# Reshaping a minibinder against RsmD

The target was the 16S rRNA (guanine(966)-N(2))-methyltransferase RsmD from a Thermotogota bacterium: MCRGGLVLATLEITGGVFKGRNIRTVDDPRTRYTPSLVRKAVFDLFDVEDASFADVFAGSGVMGFEALSRGAREVMMVDISRRSVRAIIKNAELLGVKEKIKVMQIDFRKALELFGAEPPDFVFLDPPFNSGYVAEVIRLVERHHPFNRALILEASKHESSNIDTHINAEIRRYGDIWLWIFSQES

The starting design was this 69-residue minibinder: DEELDDEDDFTFYFYLPDLVDLARRRPDLSVAEVFALANEYQREARRSSGRRRRVVITRKGGRLTVEVE

Computed backbone of the complex, before any changes:
Amino acid sequence: MCRGGLVLATLEITGGVFKGRNIRTVDDPRTRYTPSLVRKAVFDLFDVEDASFADVFAGSGVMGFEALSRGAREVMMVDISRRSVRAIIKNAELLGVKEKIKVMQIDFRKALELFGAEPPDFVFLDPPFNSGYVAEVIRLVERHHPFNRALILEASKHESSNIDTHINAEIRRYGDIWLWIFSQES
Amino acid sequence: DEELDDEDDFTFYFYLPDLVDLARRRPDLSVAEVFALANEYQREARRSSGRRRRVVITRKGGRLTVEVE
Repeated sequence: MCRGGLVLATLEITGGVFKGRNIRTVDDPRTRYTPSLVRKAVFDLFDVEDASFADVFAGSGVMGFEALSRGAREVMMVDISRRSVRAIIKNAELLGVKEKIKVMQIDFRKALELFGAEPPDFVFLDPPFNSGYVAEVIRLVERHHPFNRALILEASKHESSNIDTHINAEIRRYGDIWLWIFSQES
Repeated sequence: DEELDDEDDFTFYFYLPDLVDLARRRPDLSVAEVFALANEYQREARRSSGRRRRVVITRKGGRLTVEVE
């Protein structure tokens, strides 16, 4: 329609050195973004100071940028979409953090396999709701153990309720959003 | 927007020393080998004051290419 009428929602970083800064979203009406309350809860669970963090299904990269704002040493941004990759790169330039991110346009299955061999400290995944990917992510997490300290998988209540297996994970529920928490323990 | 067509296809945008000669010599490197090598180069660059540039590493259709920006 109007090339000069670009209308992009923004997301506000909720904590750390970039608190209050806005990042641009991906111009795709199908894209859902983690609410600020849930983002804060994730970083209450993830102490990312001086740690590596992977944002899988990154979209605009908001979770990765939250991690950087809160002191993460570096962030890996994984998304298959070229639109997402472009948004991430632009946001990193706007925030002045381009040398602290690794942008990986790659399939999430391959990314988790790579992370099995060279695990980030923390991994966050937010697949599209009701995509059917939640069960597959859980299987890959159990197979590859793609994290040193903890992994959080965000999933819809509906898709989470359909998982019929013994999963060694803690679940935290925020309405229609469930967080599956895998930790490196005992 | 173009999506990757093959699970082995990738594009990485990293800040690294230049890897162009490596792609020419070793077009056969796997995604895992590229990932590990790029990470090693990035760690090395952090310890030096040497110039780092955005290096775009692409594997598509079995072809590995490296571009420096």

Every structure and binding effect here was computed rather than measured. Residues named with numbers above 69 belong to the target, and the rest to the binder.

Let's begin with the site. The binder's first strand paired with a target strand through backbone hydrogen bonds at V103 and Q105. Its first helix lay against a hydrophobic patch formed by M76, M104, L114 and F115, with charged residues around the rim. Each variant was built on the best design so far, the baseline.

## T11V + Y13W

The T11V + Y13W variant's predicted binding outperformed the baseline. Both positions sat in the pairing strand and kept their backbone hydrogen bonds. Y13 had rested on V85, I89 and V103; tryptophan did too, and also reached R82 and Q105. Its larger ring plausibly covered more of this nonpolar surface, though valine, a good strand former, may have contributed. Both mutations entered the baseline.

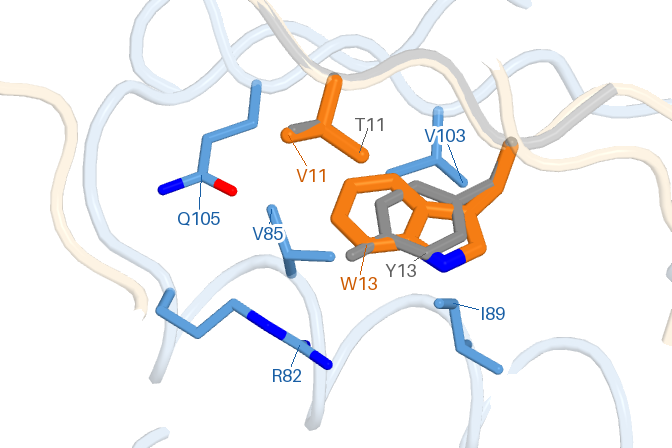
T11V and Y13W beside target R82, V85, I89, V103 and Q105, with old side chains gray, new ones orange and target residues blue. Only one of the repeated predictions is pictured each time, with dashes for its possible hydrogen bonds; the text follows the consensus of the predictions, so the two can differ.

## W13Y + R59F

With W13Y + R59F, predicted affinity fell. Tyrosine gave up the contacts with R82 and Q105, while position 59, in the second strand, made no lasting target contact either way. The R52–E99 and R54–E93 salt bridges also disappeared. This supported a role for tryptophan without isolating it, and the baseline stood.

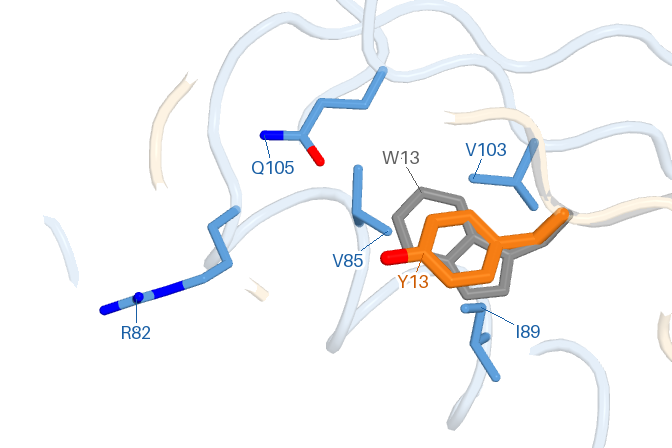
W13Y beside target R82, V85, I89, V103 and Q105.

## F12L + Y15P

The computed effect of F12L + Y15P was severely detrimental. In the first strand, F12 had covered M104 and I106, and Y15 had leaned on K98 and E99. Both rings were removed, and the variant could not be placed reliably on the target, so neither loss could be singled out. It was dropped.

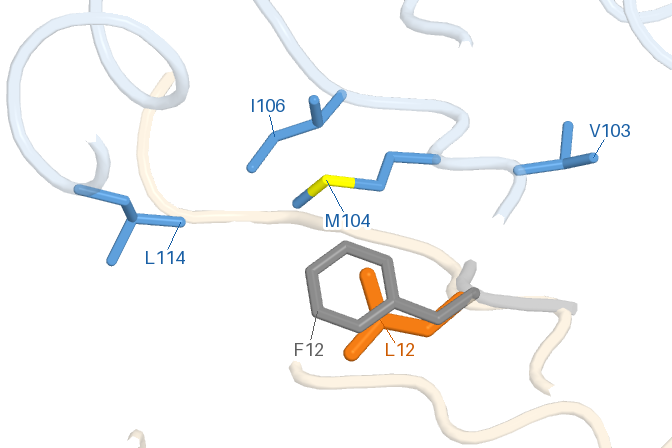
F12L beside target V103, M104, I106 and L114.

## F10Y + Y15F

Against the baseline, F10Y + Y15F left a far poorer predicted binder, with no dependable binding position. F10 had touched I106, and Y15 had touched K98 and E99. One ring gained a hydroxyl and the other lost one. The old contacts hardly explained so large a penalty, and the baseline stayed.

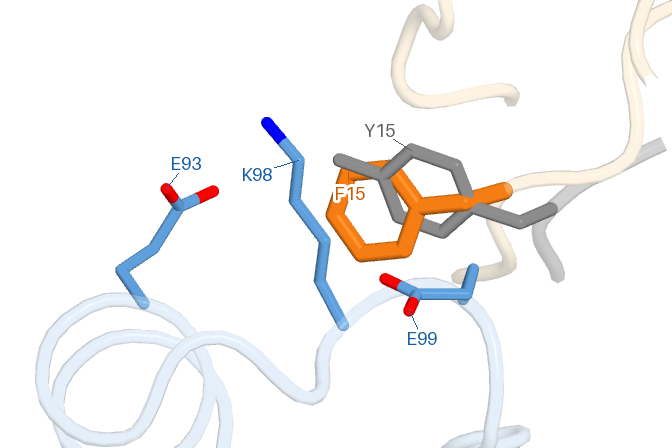
Y15F beside target E93, K98 and E99.

## A32S + F35N

Here's the takeaway for A32S + F35N: predicted binding deteriorated sharply. In the helix, A32 had only grazed L114, but F35 had nestled among M76, M104, L114, F115 and E118. Small, polar asparagine probably left that largely hydrophobic patch uncovered, although the docking was too uncertain to confirm this. Neither mutation was kept.

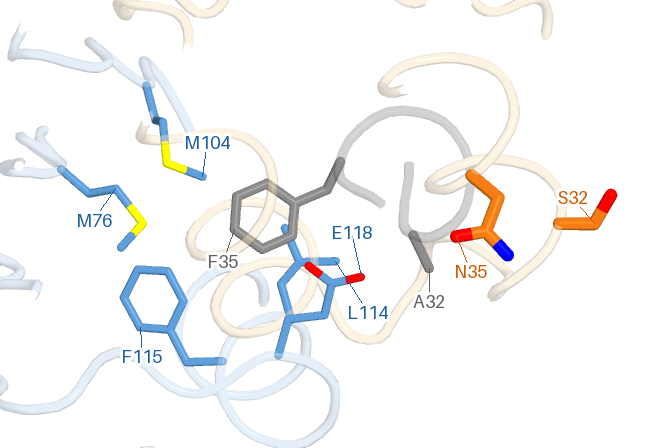
A32S and F35N, overlaid on the earlier pose, beside target M76, M104, L114, F115 and E118.

## E3A + V31E

The E3A + V31E variant badly underperformed the baseline in predicted binding and found no convincing position. E3, in the N-terminal loop, had merely brushed I80, S81, R82 and Q105. Helix residue V31 had sat against L114, where burying a charge would likely be costly. The pair was discarded.

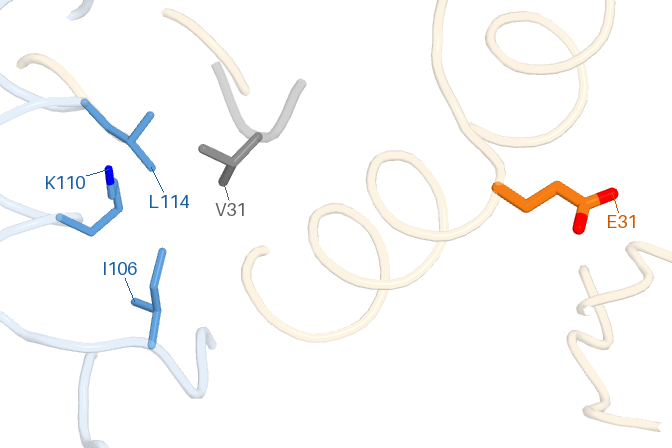
V31E, overlaid on the earlier pose, beside target I106, K110 and L114.

## F12W + Y15H

With F12W + Y15H, expected affinity fell steeply. Tryptophan may have been too bulky for the place F12 held on M104 and I106, while histidine offered a smaller ring to K98 and E99. Without a trustworthy complex, that remained conjecture. The baseline held.

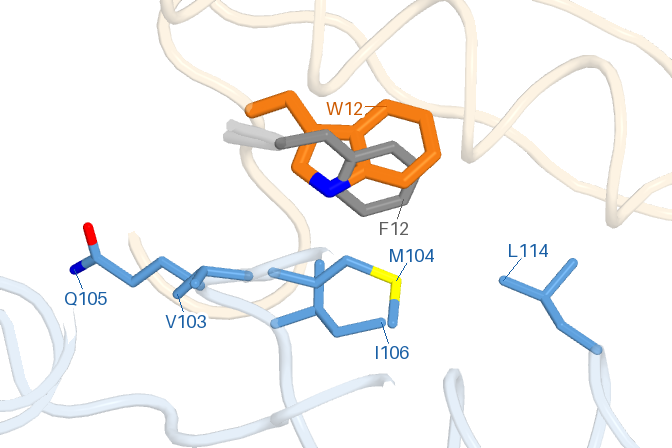
F12W beside target V103, M104, Q105, I106 and L114.

## E7L + Q42F

The predicted effect of E7L + Q42F was strongly detrimental, leaving the arrangement unresolved. Removing loop residue E7 should have eased repulsion from D107. But Q42, in the helix, had hydrogen-bonded to K102, and phenylalanine's side chain cannot replace that bond, which may have mattered more. Both were set aside.

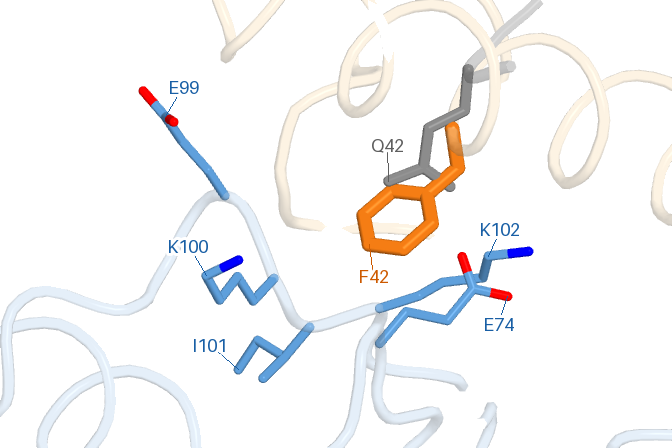
Q42F beside target E74, E99, K100, I101 and K102.

## E3D + F14Q

Against the baseline, E3D + F14Q gave a much weaker predicted binder of uncertain placement. E3D shortened a marginal loop residue but kept its charge. F14Q removed a strand ring that had lain across M104 and K102, making lost nonpolar packing the likelier cause. Neither went forward.

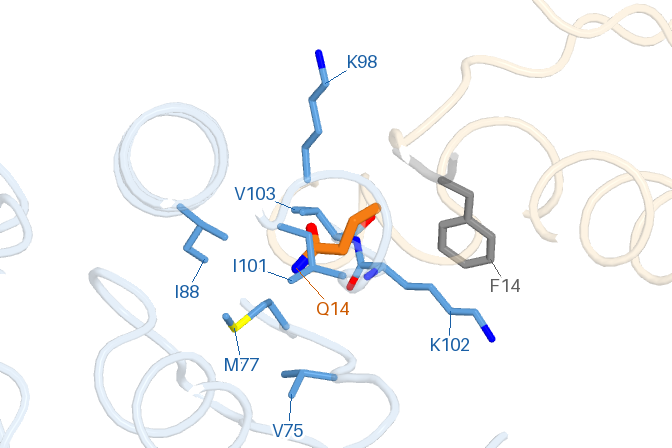
F14Q, overlaid on the earlier pose, near target K98, I101, K102 and V103.

## E2K + F10L

For E2K + F10L, the takeaway was that modelled binding deteriorated greatly. Loop residue E2 had formed a salt bridge with R82 and a backbone hydrogen bond to Q105; lysine reversed its charge. Leucine meanwhile removed the ring resting on I106. Either could have hurt, and no reliable complex emerged to separate them. The baseline remained.

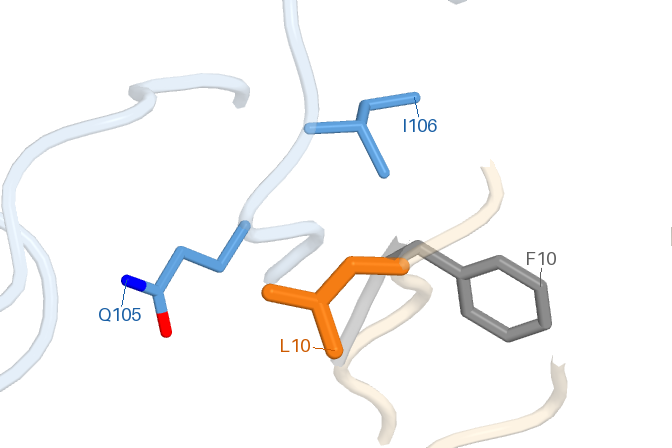
F10L beside target Q105 and I106.

## L4F + F12M

The L4F + F12M variant's predicted binding fell far short of the baseline, with its position in doubt. Loop residue L4 had tucked against I80 and Q105, and F12 against M104 and I106. Both replacements were hydrophobic, suggesting that shape mattered at one or both sites. They were not retained.

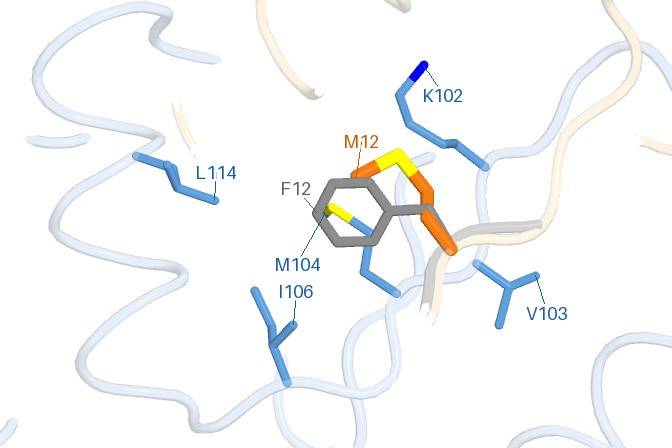
F12M beside target K102, V103, M104, I106 and L114.

## E2D + Q42K

With E2D + Q42K, computed affinity dropped sharply, and no credible docking resulted. Aspartate kept the negative charge that had paired with R82. Lysine, however, replaced a hydrogen-bond partner of K102 with a like charge, a plausible source of repulsion. The baseline was unchanged.

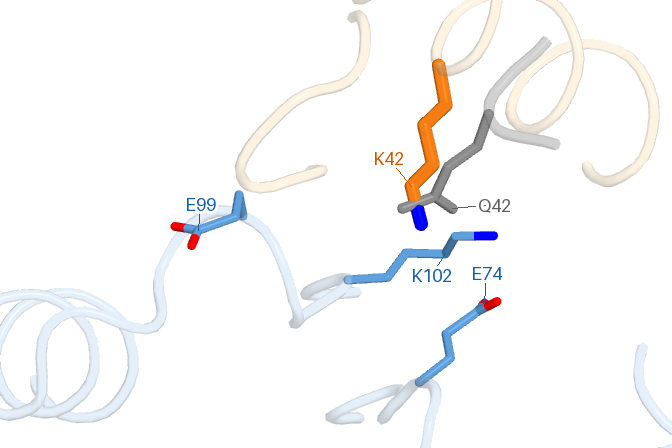
Q42K beside target E74, E99 and K102.

## F10M + Y15N

The effect of F10M + Y15N on predicted binding was heavily detrimental. Flexible methionine replaced the ring on I106, and asparagine replaced the ring on K98 and E99. The new contacts could not be established, but every variant altering F10 had fared badly, hinting that phenylalanine suited that spot. This pair was dropped.

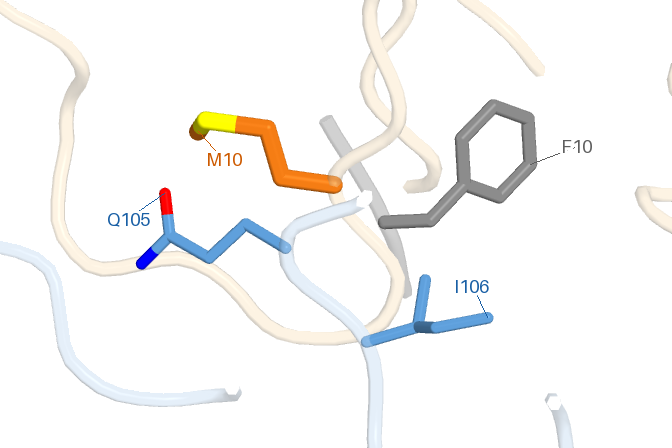
F10M beside target Q105 and I106.

## E3P + F14Y

Against the baseline, E3P + F14Y left a far poorer predicted binder, again without a settled position. Proline restricted the loop at a weakly contacting residue, and tyrosine added a hydroxyl to the ring over K102 and M104. The old contacts did not reveal which mattered. Neither was adopted.

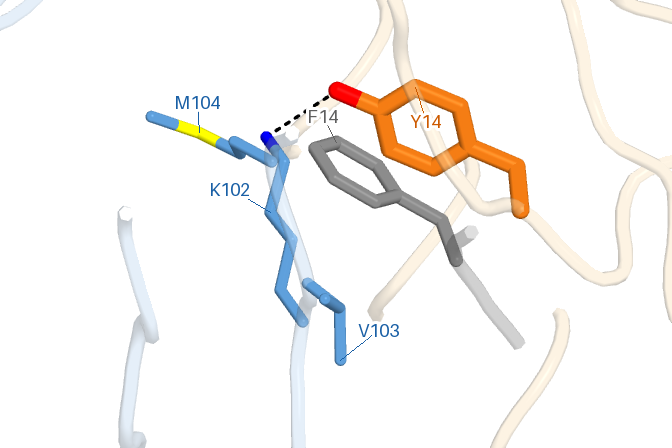
F14Y beside target K102, V103 and M104.

## Y15P + R54M

Here's the takeaway for Y15P + R54M: predicted binding improved. P15 kept contact with E99 but released K98. M54, in the second strand, gave up arginine's salt bridge with E93 and settled against K98, perhaps covering the lysine's hydrocarbon stem in tyrosine's place. Elsewhere, R43 gained a salt bridge with E118, and W13 lost touch with Q105.

Notice that Y15P had also appeared with F12L. That earlier decline therefore pointed toward F12L, unless proline needed M54 alongside it. Y15P and R54M both joined the baseline.

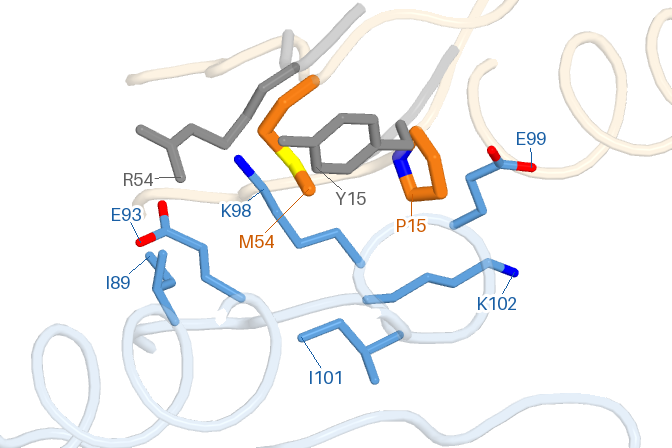
Y15P and R54M beside target I89, E93, K98, E99, I101 and K102.

## E2D + R24A

The E2D + R24A variant's predicted binding roughly paralleled the baseline. By now E2 only skimmed Q105, and aspartate just brushed R82 and Q105. Loop position 24 stayed essentially clear of the target, and D1 lost its salt bridge with R86 at no apparent net cost. Tolerance of E2D here cast further suspicion on Q42K in their earlier pairing. The baseline was kept.

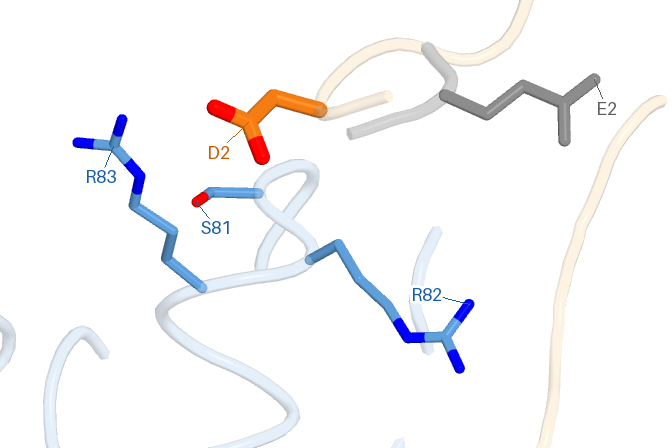
E2D, with the old binder overlaid on the new pose, beside target S81, R82 and R83.

## D1E + V31L

With D1E + V31L, predicted affinity fell a long way. Position 1 traded the R86 salt bridge for a glancing contact with S81. Leucine at 31 kept L114 but shifted from K110 to I106, while F10 and F12 both lost I106. W13 regained Q105, and the R43–E118 bridge broke. Since the R86 bridge had just seemed dispensable, crowding by the larger leucine was the likelier explanation. Neither mutation was kept.

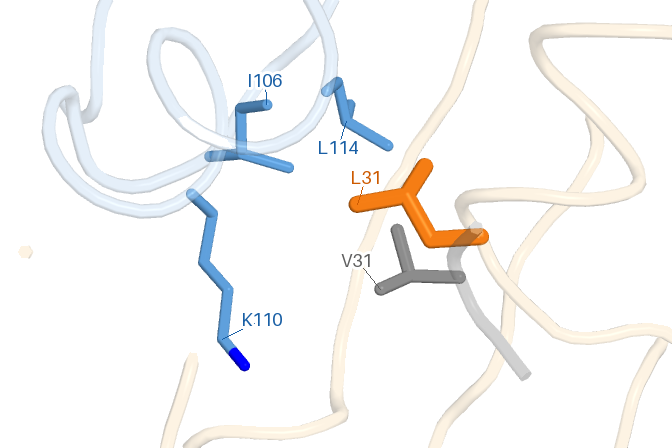
V31L beside target I106, K110 and L114.

## The resulting design

The best design carried T11V + Y13W + Y15P + R54M: DEELDDEDDFVFWFPLPDLVDLARRRPDLSVAEVFALANEYQREARRSSGRRRMVVITRKGGRLTVEVE

It was predicted to bind far better than the start, with a confidently modelled interface.

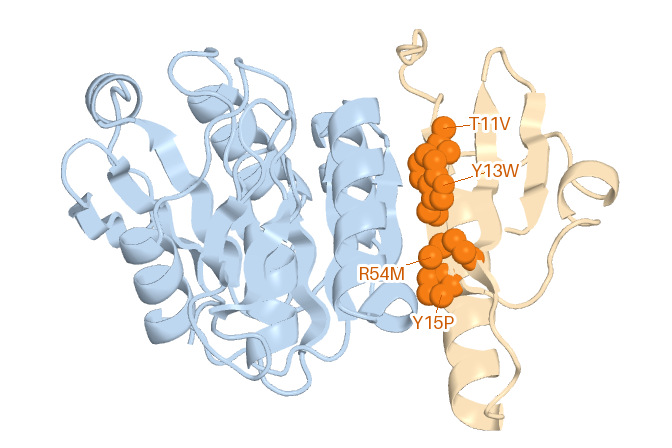
The final complex, with the target pale blue, the binder pale orange and the changed side chains as orange spheres.

## What this target wants

So what did the predictions favor? At the center was a strand paired with target V103 and Q105, carrying valine at 11 and tryptophan at 13 over V85, I89 and V103. Phenylalanines at 10, 12 and 14 covered I106, M104 and K102. The helix supplied another phenylalanine at 35 for the hydrophobic patch and a compact valine at 31 against L114.

At the rim, the predictions favored proline at 15 together with methionine at 54, and a neutral hydrogen-bonding residue at 42 facing K102. The best design also paired charges through D8–K110, R43–E118 and R52–E99.

They argued against replacing those phenylalanines, even conservatively, adding charge or bulk at 31, or putting lysine or phenylalanine at 42. Because mutations always came in pairs, each single-position preference remained an inference.